Side-chain changes in a nanobody against a DUF3617 family protein

The site on this DUF3617 family protein from Pseudomonadota posed a mixed chemical problem. Its loops presented proline and aromatic rings right beside the amides of glutamine and asparagine, with valine and histidine nearby. A binder had to cover the nonpolar surfaces while leaving the polar groups either hydrogen-bonded or open to water.

The target sequence: MQYKKSVLALCVALMAAHGAAHEPAPTAKQATKAQAAKQPPLPARKSGLWEVTVRSDDLVLKRAGQAPQRPLTVRQCTSPEAEPAMLTSIMPGQDDCHGLKVPRRTKGAGYDITTVCYVHGNRLNAQMELRGDLQSAYSGTYNVTYPQTPFNNTGRMVFEGRWLGACSASQRPGDMVLPNGVTVNVVDDRKRAESHDHEGHKH

The starting nanobody (VHH): QLQLVESGGGLVQAGGSMRLSCAASGSISGYEMGWHRQAPGKQRELVAAVQDDETKYDDSVKGRFTISRDNTKNTVYLQMNSLKVEDTAVYYCARVDPDSYIPTLYWGQGTQVTVSS

Predicted structure:
């Protein structure tokens, strides 16, 4: 319970807290803003409720004294407006990214996605293999390497998603139900992070 | 709060040797430690890294540079041999902090290494 909440809260906190904890040098954010205006869109899943399961063998949890946990499963209520924030929200390094490439796979449905991102001044290379049509089910792998901190390269994350139908009446687009039953809203958290980064610019 | 203090930089002739030291104000045991360098007009890049008993090196320094550490002194070293003019840079010590699952680098102030021909 606490590990799963901490991992998800850490992802949300990292997305929301760019510049909040330690900011040794701000230059990466300035460069990232200029580059983000030219990037292609990520693929979009069918609107509605998705169940997403993620497994990881090689997070750096053993340094903190934590054992690997069972696969992490969340439920996400997405829409056309929320989906840009939600597709990769459970994965690290989704802010301050450059050189995003989203080529279609040559065999089967899906995409081979790559990007370079800067998080707390650290540079990471992200690679995602995304398989499926994004309408009823998808699966894939996610791999992150850190050229500046090579002992922290993650192992493969393996993920799968399946569509469950419409969101419940009590859910809003952007809602993500964590394994412990707590609901966070990824869209609201991203807007909060952006307002801290953009003084006097509120839309 | 962690402090990293580099020392041992200076002027050296090509072909020469130099040893850098990085004193940490806290424990380095179990952490990834690294030496990085930034030449004028270039991005800061990894030179060498160590975690436990395993080391990794940039291809341009393999066989010439050796990273080592003394956990009892909380000190990391970079032995630089067969120095080239291209090795001229500010050298920075870093500790990698895993308190988030995206690793954070904590930097020292840097020490200048200048290799003259």
């Amino acid at each position: 319970m606490q590990y799963k909440k901490s991992v998800l809260a850490l992802c949300v906190a990292l997305m929301a807290a760019h510049g909040a904890a330690h900011e040794p040098a701000p230059t990466a954010k300035q460069a990232t803003k200029a580059q983000a205006a030219k990037q292609p869109p990520l693929p979009a899943r069918k609107s509605g409720l998705w169940e997403v399961t993620v497994r990881s063998d090689d997070l750096v949890l053993k340094r903190a004294g934590q054992a690997p946990q069972r696969p992490l499963t969340v439920r996400q209520c997405t829409s056309p407006e929320a989906e840009p924030a939600m597709l990769t929200s459970i994965m690290p390094g989704q802010d301050d990214c450059h050189g995003l490439k989203v080529p279609r796979r040559t065999k089967g449905a899906g995409y081979d996605i790559t990007t370079v991102c800067y998080v707390h001044g650290n540079r990471l290379n992200a690679q995602m293999e995304l398989r499926g049509d994004l309408q009823s089910a998808y699966s894939g792998t996610y791999n992150v390497t850190y050229p500046q901190t090579p002992f922290n390269n993650t192992g493969r994350m393996v993920f799968e998603g399946r569509w469950l139908g419409a969101c419940s009446a009590s859910q809003r687009p952007g809602d993500m139900v964590l394994p412990n039953g707590v609901t966070v809203n990824v869209v609201d958290d991203r807007k909060r992070a952006e307002s801290h980064d953009h003084e006097g610019h509120k839309h | 709060q962690l402090q990293l203090v580099e020392s041992g930089g200076g002027l050296v002739q090509a072909g020469g040797s130099m040893r850098l030291s990085c004193a940490a104000s806290g424990s380095i045991s179990g952490y990834e430690m690294g030496w990085h360098r930034q030449a004028p007009g270039k991005q800061r890049e990894l030179v060498a890294a160590v975690q436990d008993d395993e080391t990794k090196y940039d291809d341009s320094v393999k066989g010439r540079f050796t990273i080592s550490r003394d956990n009892t002194k909380n000190t990391v070293y970079l032995q630089m041999n067969s120095l080239k003019v291209e090795d001229t840079a500010v050298y920075y010590c870093a500790r990698v902090d895993p308190d988030s699952y995206i690793p954070t680098l904590y930097w020292g102030q840097g020490t200048q290494v200048t290799v003259s021909s």

All structures and shifts in binding described here came from computation, not experiment. Numbering runs sequentially along each chain rather than by an antibody scheme, and residues belong to the nanobody unless marked as the target's.

In the starting model, framework L46 and the CDR2 residues A49, Q51, E54 and K56 gathered around target P150 and F151. E32 in CDR1 hydrogen-bonded to target N152 and the backbone of target F151, while CDR3 lay across target V119, N122, Y146 and T149. Each variant was compared with the parent sequence, meaning the best design at that point.

1. Y101N, in CDR3, ranked far lower than the parent sequence. The tyrosine had only grazed target P92 and Y146, and with asparagine the nanobody could not be placed reliably. Such light contacts did not explain so large a loss, though the change may have altered the shape of the loop.

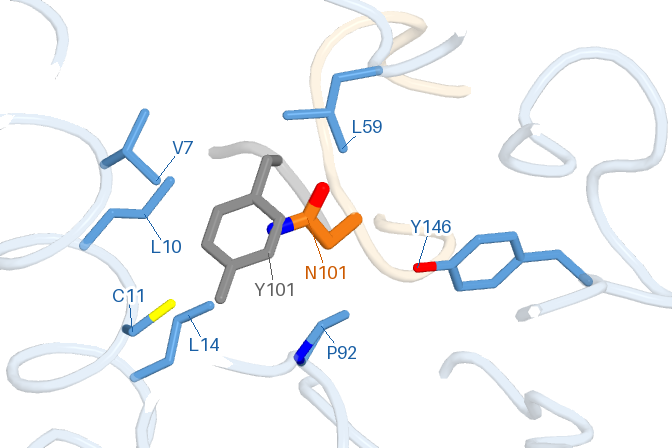
Y101N is overlaid on the parent pose near target P92 and Y146, with the old side chain gray, the new one orange and target residues blue. Here and below, any dashes link polar atoms that lie close in one sampled model; some don't hold up in repeat predictions, and the text doesn't count them.

2. With I102E in CDR3, predicted affinity stayed about level. Isoleucine had rested against target P92 and V119; in a shifted pose, glutamate kept only the valine contact. Its methylene groups perhaps stood in for part of the isoleucine. The change was not kept.

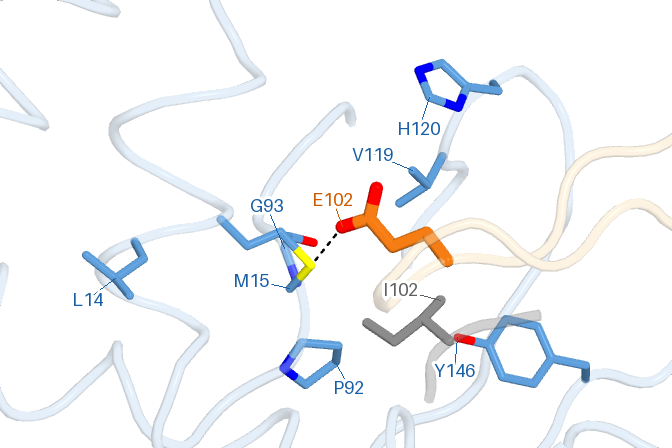
I102E is shown with target P92, V119, H120 and Y146.

3. I102Q, at the same position, made predicted affinity fall steeply. No dependable model emerged to show what became of the contacts with target P92 and V119. Glutamine is nearly the same size as the tolerated glutamate, so lost isoleucine packing was an insufficient explanation. Charge may have mattered.

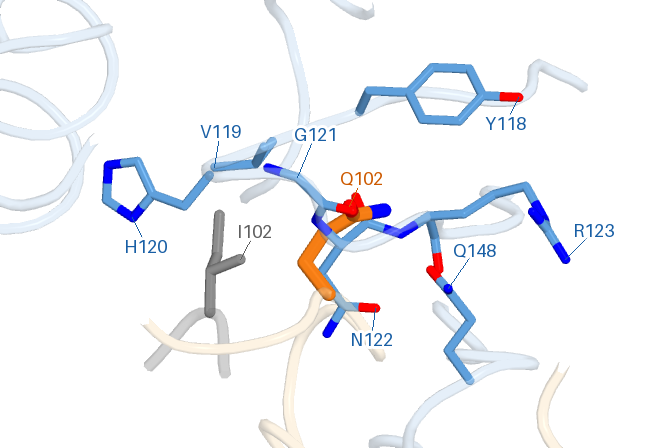
I102Q is superimposed on the parent pose beside target V119, H120 and N122.

4. K56Y/S100P, pairing changes in CDR2 and CDR3, was expected to hurt binding badly. K56 had lain against target P150 and F151, whereas S100 had no lasting partner, and the variant's placement was uncertain. A tyrosine ring might have crowded the target loop, or proline might have constrained CDR3 unfavorably; the pair did not separate these possibilities.

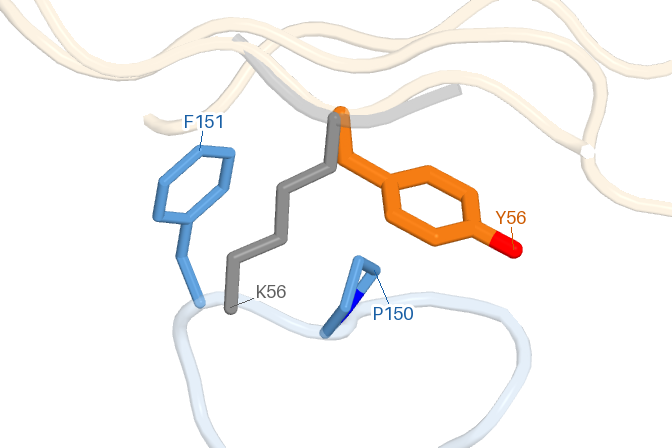
K56Y is laid onto the parent pose next to target P150 and F151.

5. Y101K, in CDR3, ranked far below the parent sequence. The tyrosine's glancing contacts with target P92 and Y146 gave way to a complex too uncertain to interpret. A long cation thus served no better than a short amide in this version of the loop, and the starting sequence remained the parent.

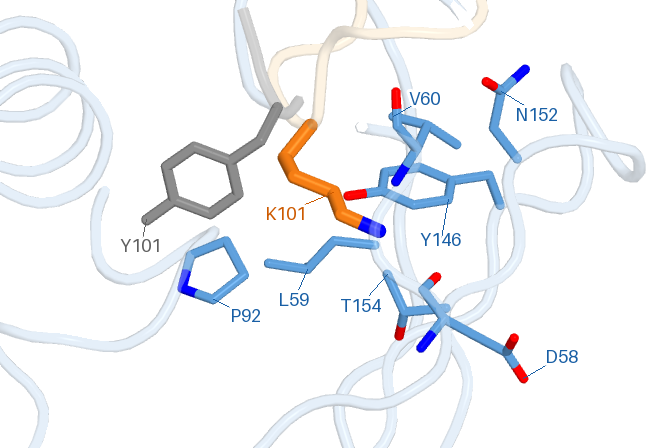
Y101K appears on the parent pose with target P92, Y146 and N152.

6. For S100E, in CDR3, predicted affinity rose. Serine had made no consistent contact, while glutamate just reached target R63 as the pose shifted. An acid near an arginine could be electrostatically favorable, although no salt bridge appeared and the contact was too slight to be a full explanation. S100E was carried forward.

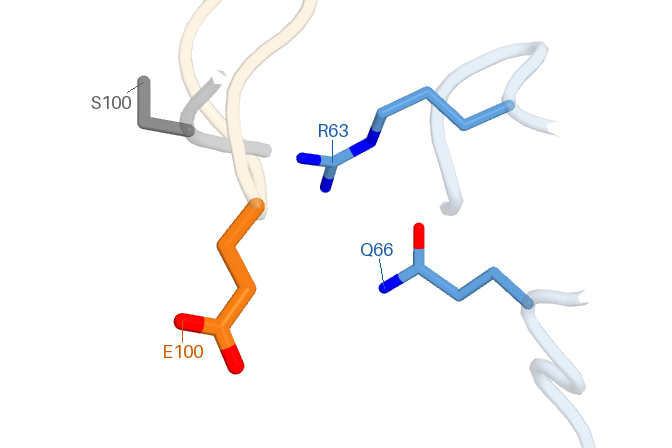
S100E is shown near target R63 and Q66, with the previous nanobody laid onto the new pose.

7. R95G/P103V, both in CDR3, brought a large fall in predicted affinity. P103 had nestled against target Y146 and N152, its backbone hydrogen-bonded to target N122, whereas R95 had no regular contact. The variant yielded no trustworthy arrangement. Both substitutions could have loosened the backbone, and this pair alone could not assign the loss to either.

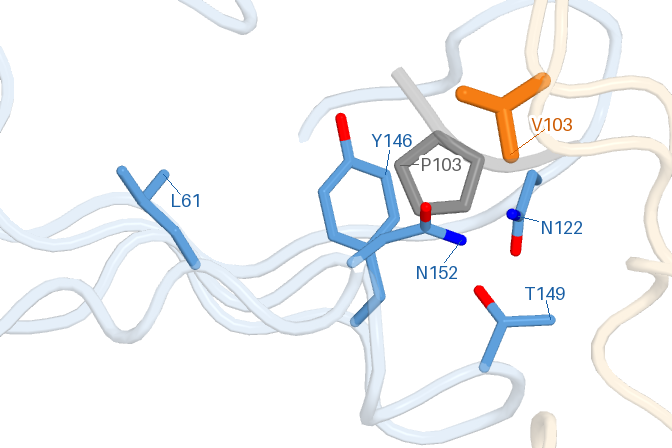
P103V is shown among target N122, Y146, T149 and N152.

8. Y31R/V96N, spanning CDR1 and CDR3, ranked much lower. Y31 had not engaged the target steadily, but V96 had sat against target T149 and N152. The new contacts could not be established. Putting an amide in place of a packed valine may have carried a desolvation cost, though the arginine could also have been responsible.

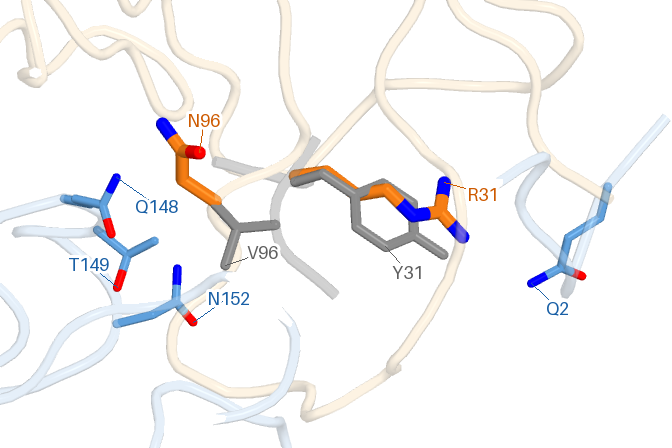
Y31R/V96N is overlaid on the parent pose near target Q148, T149 and N152.

9. T104I/Y106V, toward the end of CDR3, was expected to hurt considerably. Neither original residue had a stable target contact, and the variant had no convincing pose, so contacts offered no explanation. An indirect effect on the neighboring P103 and L105, which did meet the target, was one possibility.

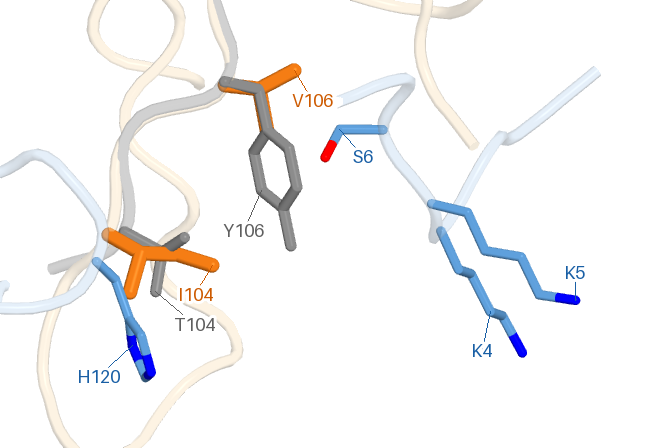
T104I/Y106V is placed on the parent pose with target K4, K5, S6 and H120.

10. E100D, in CDR3, left the ranking essentially unchanged. The pose moved, and the faint contact with target R63 was replaced by a salt bridge to target K5, while Y101 settled against target L61. These additions brought no net predicted gain, suggesting that either acid suited the position without needing one particular partner. E100 stayed.

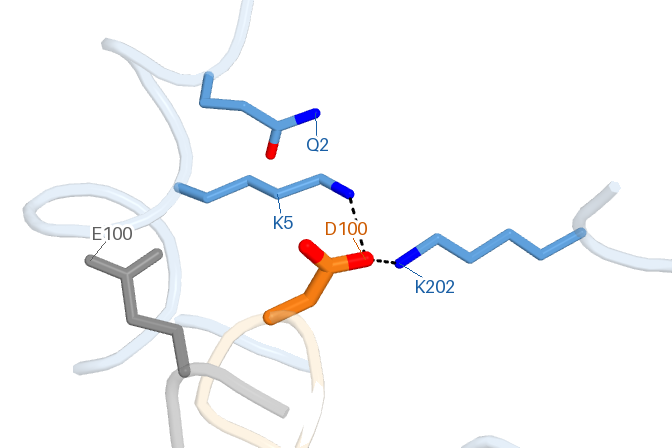
E100D is shown near target Q2, K5 and K202, with the previous nanobody fitted onto the new pose.

11. R95G alone, at the base of CDR3, sent predicted affinity sharply down. Although the arginine had no persistent target contact, the glycine variant could not be positioned with confidence. R95 may have supported the loop from within the nanobody. This change was sufficient for a large loss, so variant 7 said little about P103V itself.

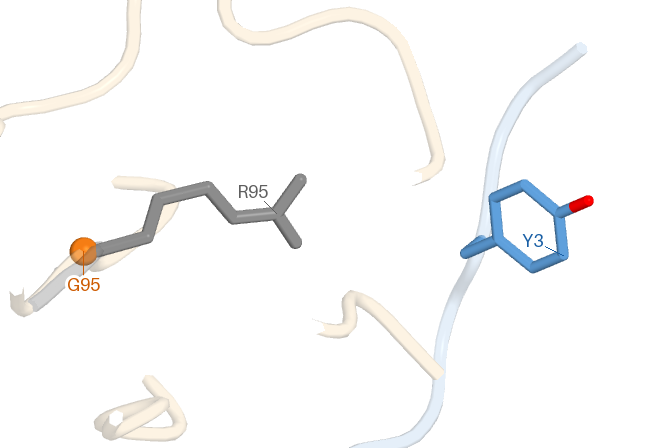
R95G is superimposed on the parent pose with target Y3.

12. E32W/Y106N, in CDR1 and CDR3, ranked far lower. E32 had lain against target T149 and F151, hydrogen-bonding to the backbones of target F151 and N152 and to the latter's side chain. No reliable complex was obtained, but a bulky indole would be unlikely to reproduce that network. Y106 had no steady partner, yet its replacement could have contributed, as in variant 9.

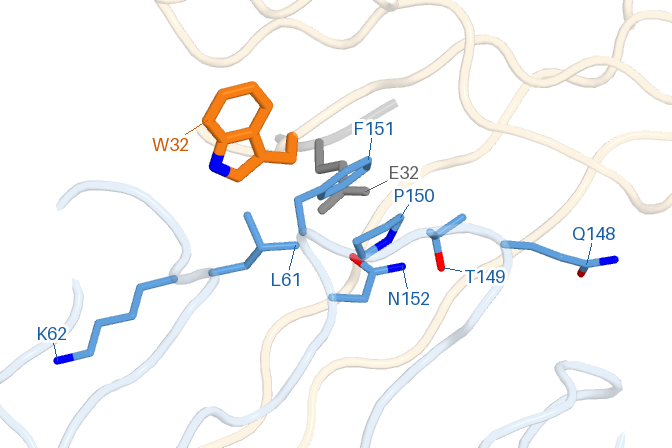
E32W is shown against target T149, P150, F151 and N152.

13. V50I, in CDR2, was expected neither to help nor to hurt. Valine and isoleucine both merely brushed target F151, despite a shift in pose. The extra carbon seemed to fit without adding useful packing, and valine was retained.

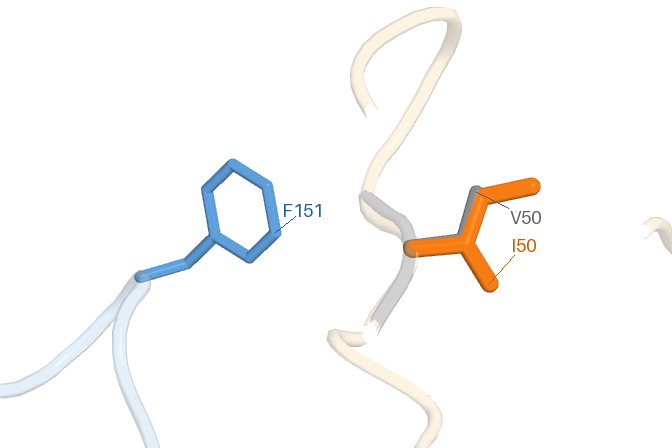
V50I is shown beside target F151, with the previous nanobody overlaid on the new pose.

14. P98V, in CDR3, ranked higher and entered the parent sequence. Valine, like proline, only skimmed target N152, but the pose shifted and T104 gained a hydrogen bond to target H120. Two hydrogen bonds were lost, from E32 to the backbone of target F151 and from Q43 to target Y118. Removing the proline ring may have let the loop settle more favorably, since the local contact did not account for the gain.

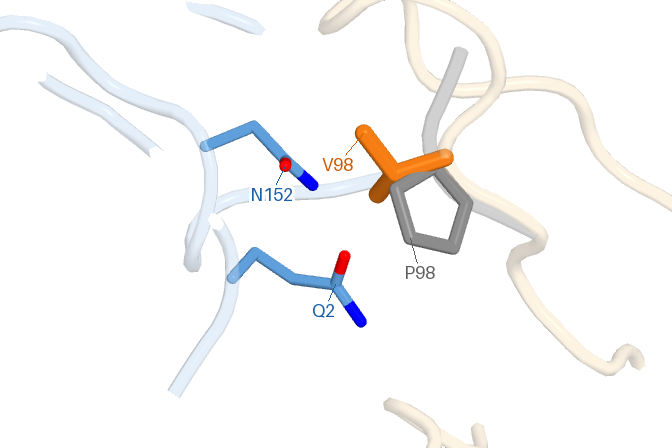
P98V is shown with target Q2 and N152, the previous nanobody being laid onto the new pose.

15. With Y101T/I102G in CDR3, predicted affinity rose, and both changes were kept. Y101 had no consistent contact in this parent, whereas threonine lay against target H120. Glycine gave up the isoleucine's contact with target V119, and in the shifted pose E54 gained a hydrogen bond to target Q66. Glycine's flexibility may have helped the compact threonine reach the histidine, but neither change was tested alone. Tyrosine was evidently dispensable in this setting, despite variants 1 and 5.

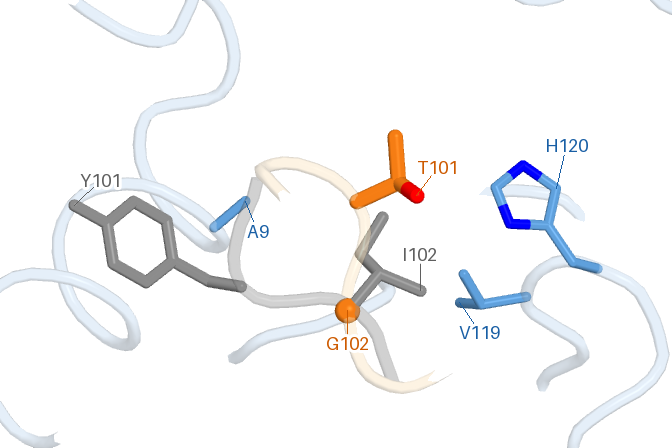
Y101T/I102G is shown near target A9, V119 and H120, with the previous nanobody superimposed on the new pose.

16. Q51A/P103M, in CDR2 and CDR3, was expected to hurt greatly. Alanine still met target F151, as glutamine had. Methionine kept the contacts with target Y146 and N152 and added target T149, but the backbone hydrogen bond to target N122 disappeared. As the pose moved, E54 lost its bond to target Q66 and L105 left target Q148. The longer side chain may have displaced CDR3, although a cost from Q51A could not be excluded.

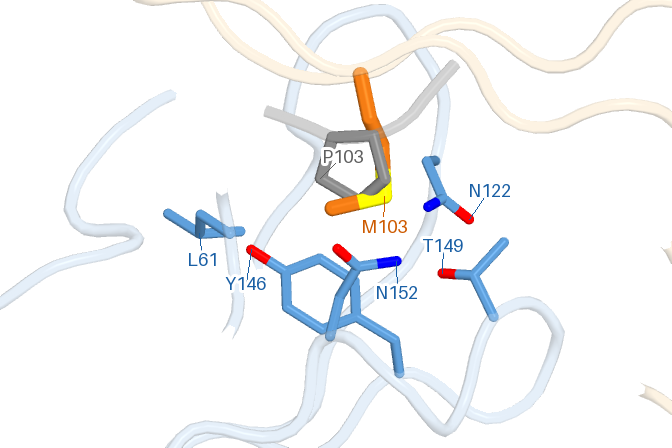
P103M is shown among target N122, Y146, T149 and N152, with the previous nanobody laid onto the new pose.

17. P103H, in CDR3, ranked far below the parent sequence. Proline had combined a backbone hydrogen bond to target N122 with a fit against target Y146 and N152; histidine gave no credible placement. This single change was the clearest evidence that the position favored proline, plausibly because its small ring both filled the space and oriented the backbone.

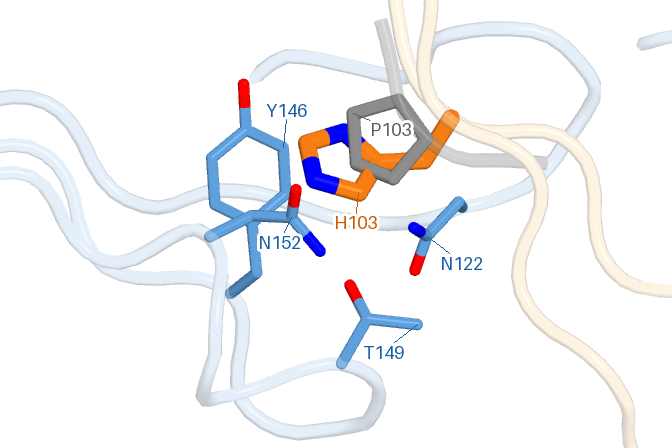
P103H is overlaid on the parent pose with target N122, Y146, T149 and N152.

18. T104Q/L105I, in CDR3, was expected to help and was retained. Glutamine stayed against target H120 without the threonine's hydrogen bond, and isoleucine preserved the leucine's contacts with target N122, Q148 and T149. Elsewhere, D99 came to rest against target H120 and hydrogen-bonded to it, while E32 regained its bond to the backbone of target F151. The benefit may have come from these indirect adjustments and could not be assigned to either change.

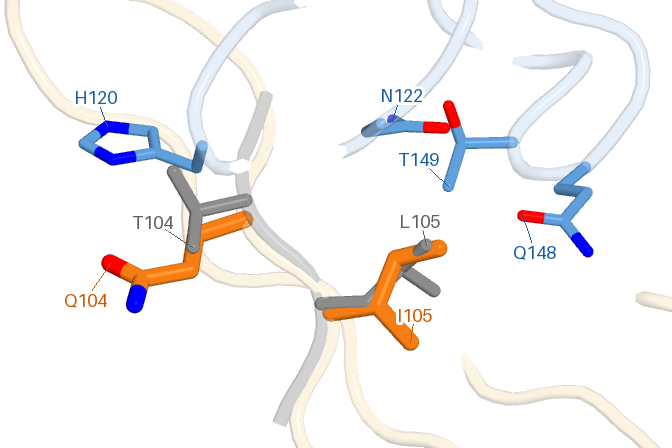
T104Q/L105I is shown with target H120, N122, Q148 and T149.

Variant 18 was the best design overall. It carried P98V/S100E/Y101T/I102G/T104Q/L105I, all in CDR3, and its predicted affinity ranked far above that of the start.

Its sequence: QLQLVESGGGLVQAGGSMRLSCAASGSISGYEMGWHRQAPGKQRELVAAVQDDETKYDDSVKGRFTISRDNTKNTVYLQMNSLKVEDTAVYYCARVDVDETGPQIYWGQGTQVTVSS

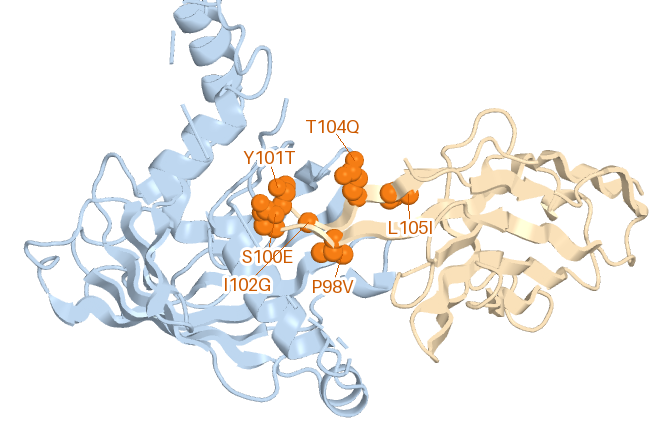
The whole final complex is shown with the target pale blue, the nanobody pale orange and the side chains that differ from the start as orange spheres.

Taken together, the predictions favored a binder that enclosed the target segment from Q148 to N152. L46, A49, Q51, E54 and K56 covered the rings of target P150 and F151, while a carboxylate at 32 supplied hydrogen bonds to the adjoining polar groups. Branched aliphatic residues at 96 and 105 met target T149, and framework H36, W107 and the backbone of R44 engaged target Q148. These roles rested mainly on modelled contacts, since none of those positions was changed alone.

In CDR3, the predictions favored proline at 103, set against target Y146 and N152 with its backbone bonded to target N122. They also preferred an acid at 100, valine over proline at 98, and the threonine and glycine pair at 101 and 102, with the polar D99, T101 and Q104 gathered around target H120. They disfavored glycine at 95, histidine at 103 and, in the starting loop, asparagine or lysine at 101 and glutamine at 102. Paired changes gave less certain warnings against aromatic residues at 32 or 56, an amide at 96, methionine at 103 and replacement of Y106. Having little contact with the target did not make a CDR3 residue safe to replace, probably because the shape of the loop mattered along with the groups it presented.